Interviewer: The target is a PepSY domain-containing protein from Colwelliaceae: MMIVKTKYGQASNTKSISAQQAARIVKNKFGGKVLKVNNSGSKKNPSYRVKLLKDNGHVISVNVDAQTGRISG

The starting binder is a nanobody: QVQLVESGGGSVQAGGSLRLSCAASGYTYSIYGMAWFRQAPGKGDERVAVINTIVGVTNYADSVKGRFTISQDNAKNTVYLQMNSLKPEDTALYYCASDEVSPYGRITTNWGQGTQVTVSS

Where do they meet?

Designer: At a helical face of the target running from Gln21 to Phe30, the stretch from Gln67 to Gly73, and parts of the N-terminal region. Numbering is sequential along each chain, without an antibody scheme. All structures and binding effects here are computed predictions, not measurements.

Interviewer: The first candidate changes binder serine 102 to asparagine and threonine 109 to valine. What happens to binding?

Designer: Decline, by prediction. In CDR3, Ser102 grazes target Phe30 and Thr109 rests against target Ile3. The variant cannot be placed reliably, so contacts don't reveal which substitution matters.

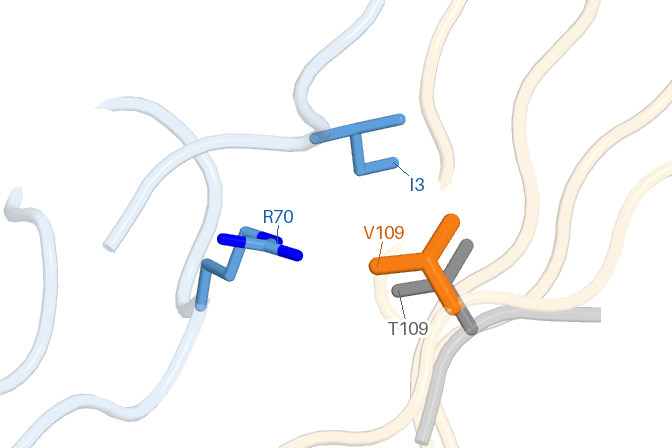
Threonine 109 to valine near target Ile3 and Arg70, with the old side chain gray, the new one orange and target residues blue. Here and below, any dashes link polar atoms that lie close in one sampled model; the discussion ignores those that don't recur across predictions.

Interviewer: Is changing tyrosines 29 and 32 to glutamate an upgrade?

Designer: No, a large predicted downgrade, with no dependable placement. In CDR1, Tyr29 makes no lasting contact, but Tyr32 lies against target Met1, Lys29, Arg70 and Ile71 and hydrogen-bonds to the Ile71 backbone. Losing that ring is the likelier cause.

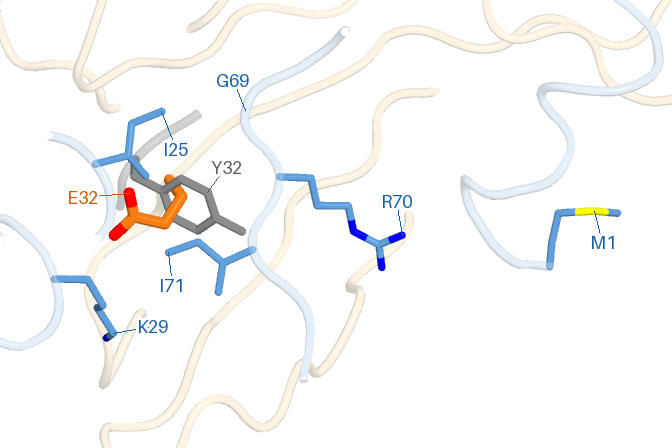
Tyrosine 32 to glutamate, with target Met1, Lys29, Arg70 and Ile71.

Interviewer: Could valine 55 to aspartate weaken the interaction?

Designer: Yes, it is expected to weaken it greatly. This CDR2 valine nestles against target Gln21, Arg24 and Ile25. The variant's pose is uncertain, but burying a charge beside Ile25 may cost more than Arg24 can repay.

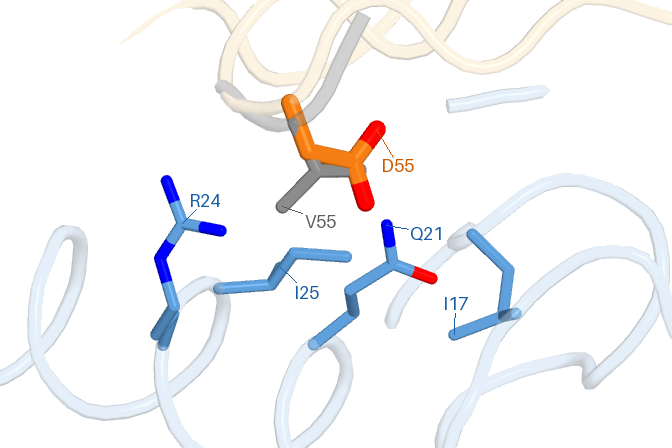
Valine 55 to aspartate, laid onto the earlier pose beside target Gln21, Arg24 and Ile25.

Interviewer: Sum up isoleucine 51 to leucine with aspartate 99 to serine.

Designer: A steep predicted decline, without a clear pose. Ile51 in CDR2 only brushes target Met1, whereas Asp99 in CDR3 hydrogen-bonds to its backbone and forms a salt bridge with target Arg70. Neutral serine cannot keep that bridge, which may explain the loss.

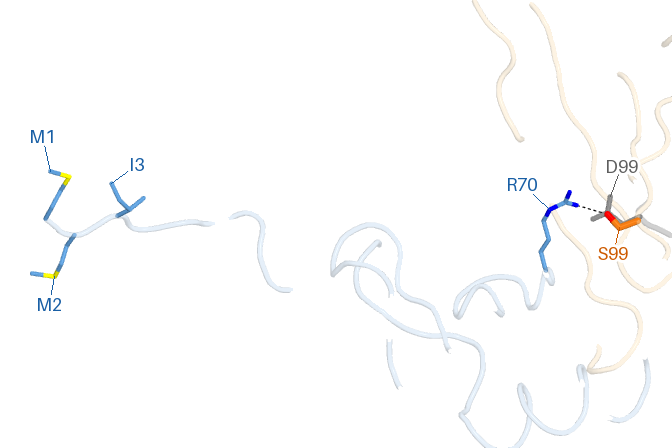
Aspartate 99 to serine, with target Met1 and Arg70.

Interviewer: Is aspartate 99 to glutamate with isoleucine 107 to phenylalanine an upgrade?

Designer: No, it is modelled as a large downgrade. Glutamate keeps the charge facing target Arg70 but adds length, while phenylalanine adds bulk where CDR3 meets target Ser72. With the new arrangement unresolved, either could be responsible.

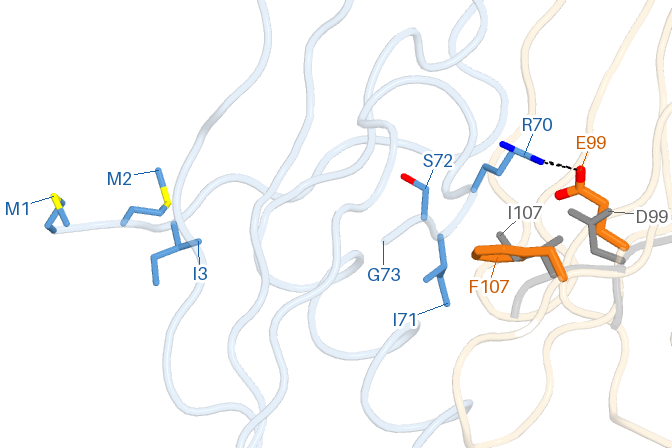
Aspartate 99 to glutamate and isoleucine 107 to phenylalanine, with target Met1, Arg70 and Ser72.

Interviewer: Could valine 55 to isoleucine weaken binding?

Designer: Yes, weakening is predicted, though less than with aspartate. No trustworthy pose emerges, but since isoleucine is also hydrophobic, the space against target Gln21, Arg24 and Ile25 may simply be tight.

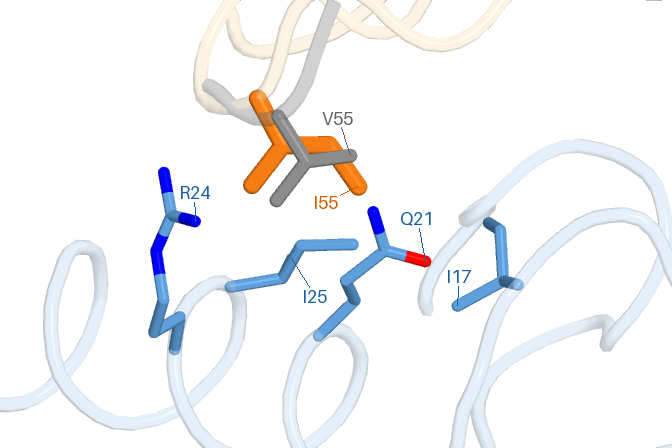
Valine 55 to isoleucine, with target Gln21, Arg24 and Ile25.

Interviewer: Your brief verdict on isoleucine 54 to glutamate with aspartate 99 to glutamate?

Designer: A sharp computed decline, with placement uncertain. Ile54 in CDR2 covers target Ile25, Asn28 and Lys29, where a carboxylate may replace nonpolar contact poorly. The partner of target Arg70 changes too, so the cause is ambiguous.

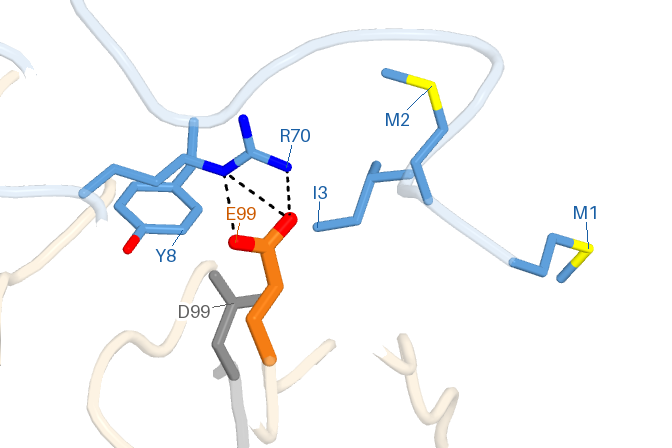
Aspartate 99 to glutamate, with target Met1, Ile3 and Arg70.

Interviewer: Does asparagine 52 to threonine with isoleucine 54 to tryptophan upgrade the incumbent?

Designer: No, a large downgrade is predicted, and the starting design stays. Asn52 in CDR2 touches target Ile25 and hydrogen-bonds to the target Gly69 backbone. Threonine may not reach, and tryptophan may crowd the helix, though no reliable pose confirms either.

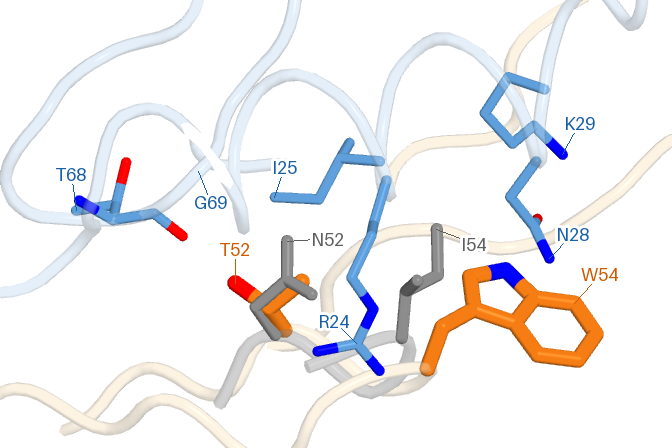
Asparagine 52 to threonine and isoleucine 54 to tryptophan, laid onto the earlier pose near target Ile25, Lys29 and Gly69.

Interviewer: Could isoleucine 51 to leucine with isoleucine 107 to tyrosine weaken the interaction?

Designer: Unlikely; the pair is predicted to strengthen it, and both carry forward. Leu51 has no persistent contact, while Tyr107 spans target Ile71, Ser72 and Gly73, where isoleucine meets only Ser72. The broad ring plausibly helps, but its effect isn't isolated. The pose also shifts: binder Val101 gains target Lys29, and some contacts with target Met1, Ile3 and Thr6 go.

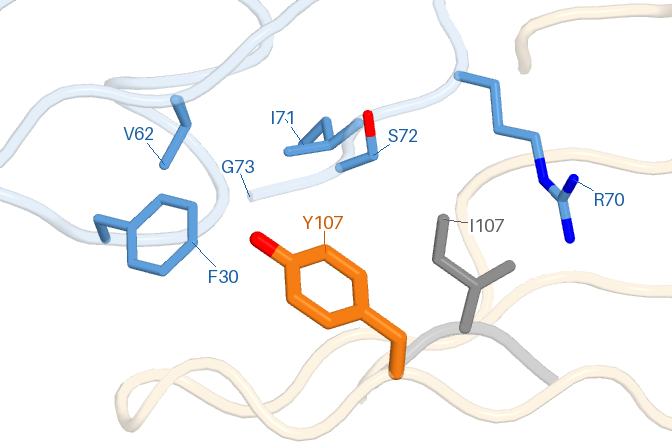
Isoleucine 107 to tyrosine, with target Ile71, Ser72 and Gly73.

Interviewer: Describe glycine 33 to leucine.

Designer: Improvement, predicted to be large, so this becomes the incumbent. Glycine at this CDR1 position offers the target no steady contact. Leucine reaches target Thr68 and Arg70, and binder Asn52 gains a hydrogen bond to the Thr68 backbone. The side chain probably fills an empty space.

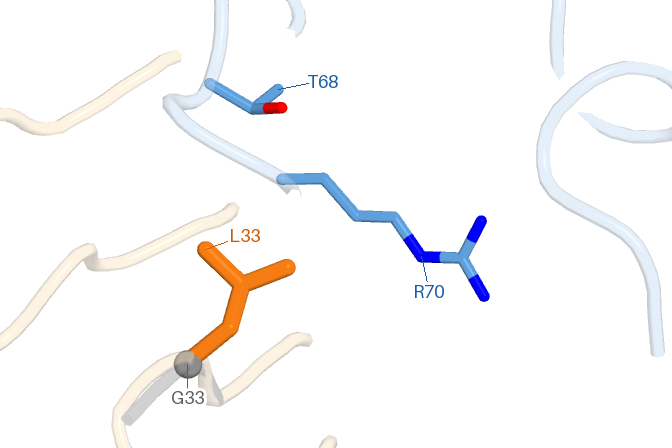
Glycine 33 to leucine near target Thr68 and Arg70, with the old binder laid onto the new pose.

Interviewer: Is valine 101 to aspartate with tyrosine 107 to leucine an upgrade?

Designer: No, a large modelled downgrade. Asp101 in CDR3 gains a salt bridge to target Lys29 but gives up Phe30, and Leu107 retains only target Ile71. Binder Ser30 and Tyr32 also lose hold of Lys29. The new charge pair apparently cannot cover those losses.

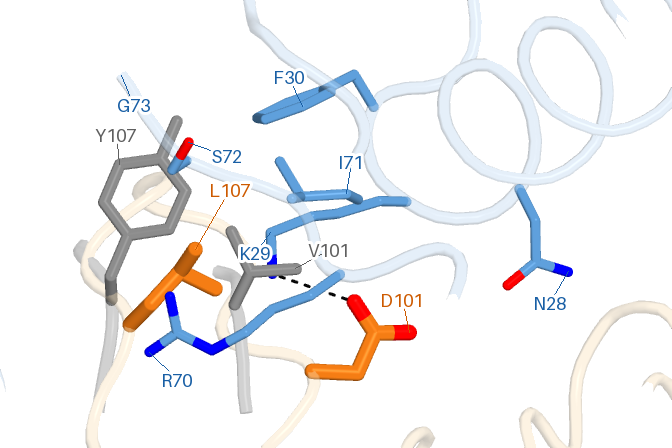
Valine 101 to aspartate and tyrosine 107 to leucine, with target Lys29, Phe30 and Ile71.

Interviewer: Could valine 50 to tyrosine with valine 57 to isoleucine weaken binding?

Designer: Yes, that is the prediction. In CDR2, position 50 still touches target Thr68, while position 57 keeps target Ile17 but loses Ser16. Binder Asn52 leaves target Ile25, although the binder's Ile54 backbone gains a hydrogen bond to target Arg24. Extra bulk may displace the loop.

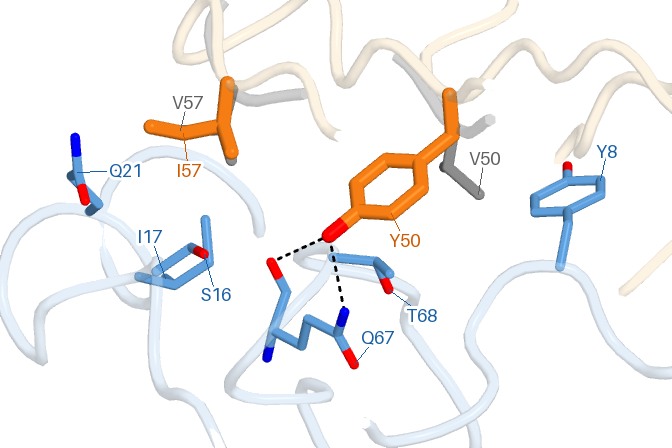
Valine 50 to tyrosine and valine 57 to isoleucine, with target Ser16, Ile17 and Thr68.

Interviewer: Sum up leucine 33 to valine with isoleucine 54 to arginine.

Designer: A severe predicted decline, leaving the pose in doubt. Valine may fall short of target Thr68 and Arg70, while arginine would bring positive charge near target Lys29. Either could hurt.

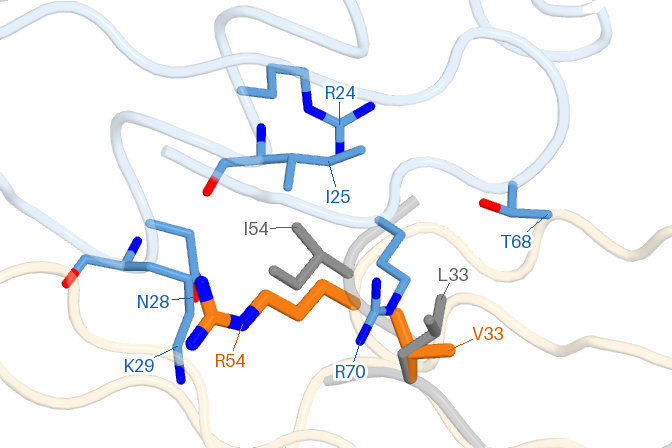
Leucine 33 to valine and isoleucine 54 to arginine, laid onto the earlier pose near target Lys29, Thr68 and Arg70.

Interviewer: Is asparagine 59 to serine with aspartate 99 to glutamate an upgrade?

Designer: No, a computed downgrade. Position 59 in CDR2 only skims the target either way. Glu99 keeps the salt bridge to target Arg70 but leans against target Ile3 instead. Binder Ser30 and Thr109 lose hydrogen bonds to target Lys29 and Arg70, respectively. This suggests that length matters at 99 as well as charge.

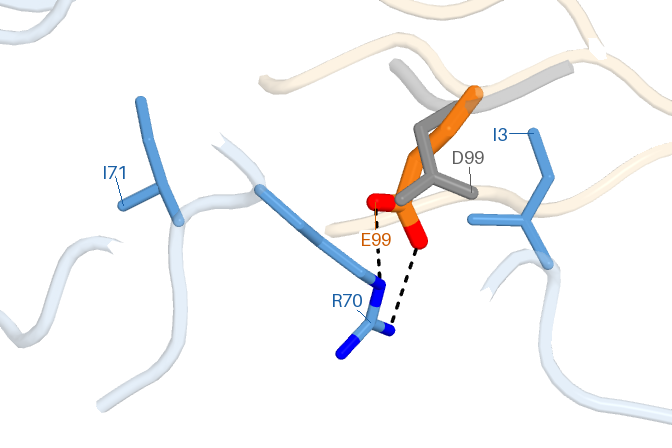
Aspartate 99 to glutamate, with target Ile3, Arg70 and Ile71.

Interviewer: Could serine 102 to tyrosine weaken the interaction?

Designer: Unlikely; it is expected to stay similar, and the incumbent remains. Either side chain merely brushes target Phe30. Binder Tyr104 gains target Lys54 and Asn56, and binder Val101 gains target Ile71, but binder Tyr107 loses Ile71 and Gly73. The changes seem to cancel.

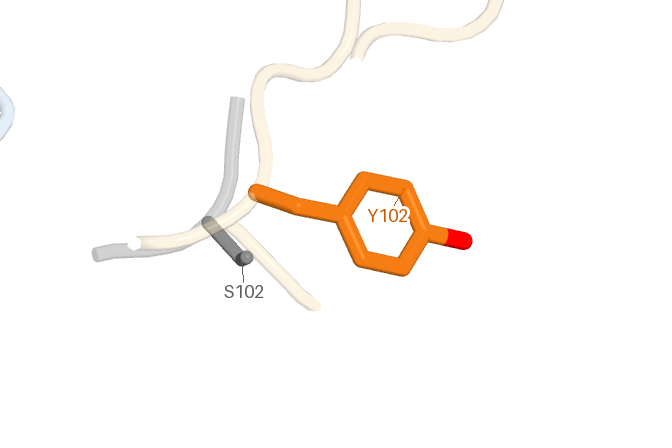
Serine 102 to tyrosine, with no target residue close enough to be drawn.

Interviewer: A verdict on methionine 34 to tyrosine with alanine 97 to tryptophan?

Designer: Improvement, as modelled, and both are kept. Position 34 in CDR1 has no regular target contact before or after. In CDR3, Trp97 reaches target Arg70, which alanine does not, and aromatic rings suit arginine's flat, charged end. That may be the gain, but Tyr34 could act indirectly. The pose shifts too, costing binder Asn52 its bond to target Gly69 and binder Tyr107 its contact with target Gly73.

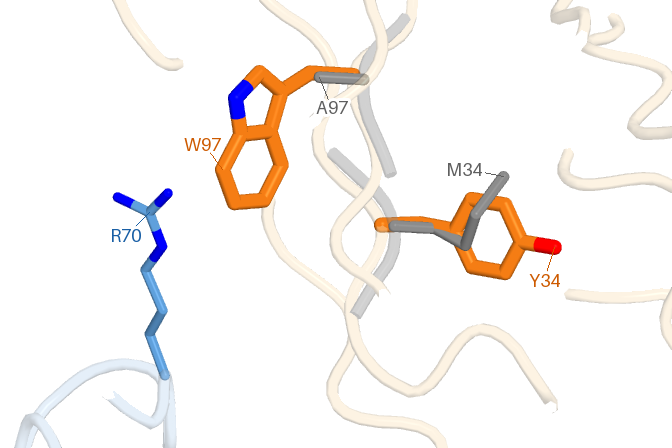
Methionine 34 to tyrosine and alanine 97 to tryptophan, with target Arg70.

Interviewer: Is tyrosine 32 to phenylalanine with glycine 105 to proline an upgrade?

Designer: No, a large predicted downgrade, with no convincing placement. Phenylalanine lacks the hydroxyl for bonding to the target Ile71 backbone. Gly105 hardly meets target Phe30, but proline could distort CDR3, so neither substitution takes sole blame.

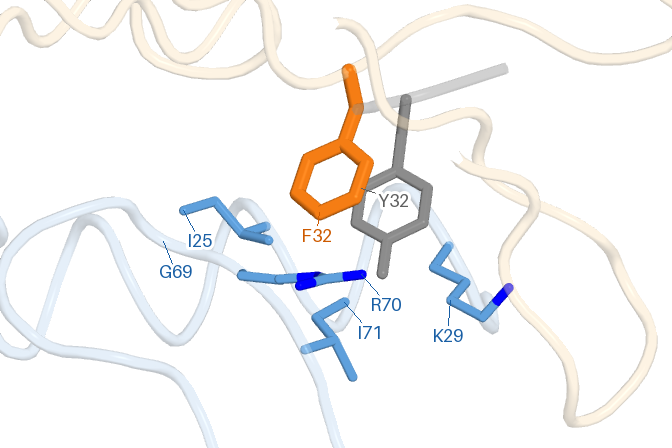
Tyrosine 32 to phenylalanine, with target Lys29, Arg70 and Ile71.

Interviewer: Which design is best overall?

Designer: The one carrying Leu33, Tyr34, Leu51, Trp97 and Tyr107, with a confidently modelled interface and far better predicted binding than the start: QVQLVESGGGSVQAGGSLRLSCAASGYTYSIYLYAWFRQAPGKGDERVAVLNTIVGVTNYADSVKGRFTISQDNAKNTVYLQMNSLKPEDTALYYCWSDEVSPYGRYTTNWGQGTQVTVSS

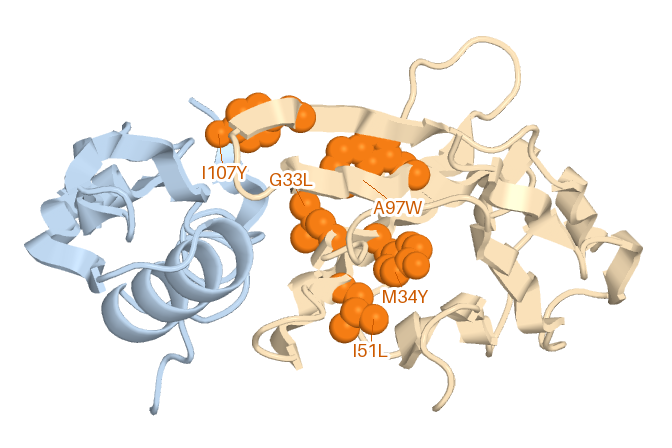
The whole final complex, with the target pale blue, the binder pale orange and side chains that differ from the start as orange spheres.

Interviewer: What does this target want from a binder?

Designer: The predictions favor surrounding target Arg70 with leucine at binder position 33, tyrosine at 32, tryptophan at 97 and a short acidic side chain at 99. Of the gains, only Leu33's is isolated. They also favor tyrosine at 107 against target Ile71 and Ser72, and compact hydrophobic residues along the target helix: binder Ile54, Val55 and Val101. Binder Ser30 and Asn52 add hydrogen bonds.

They disfavor charge or extra bulk at 54 and 55, aspartate at 101, and replacing Tyr32 or Asp99. Except at 55, those cautions rest on paired substitutions and are less certain.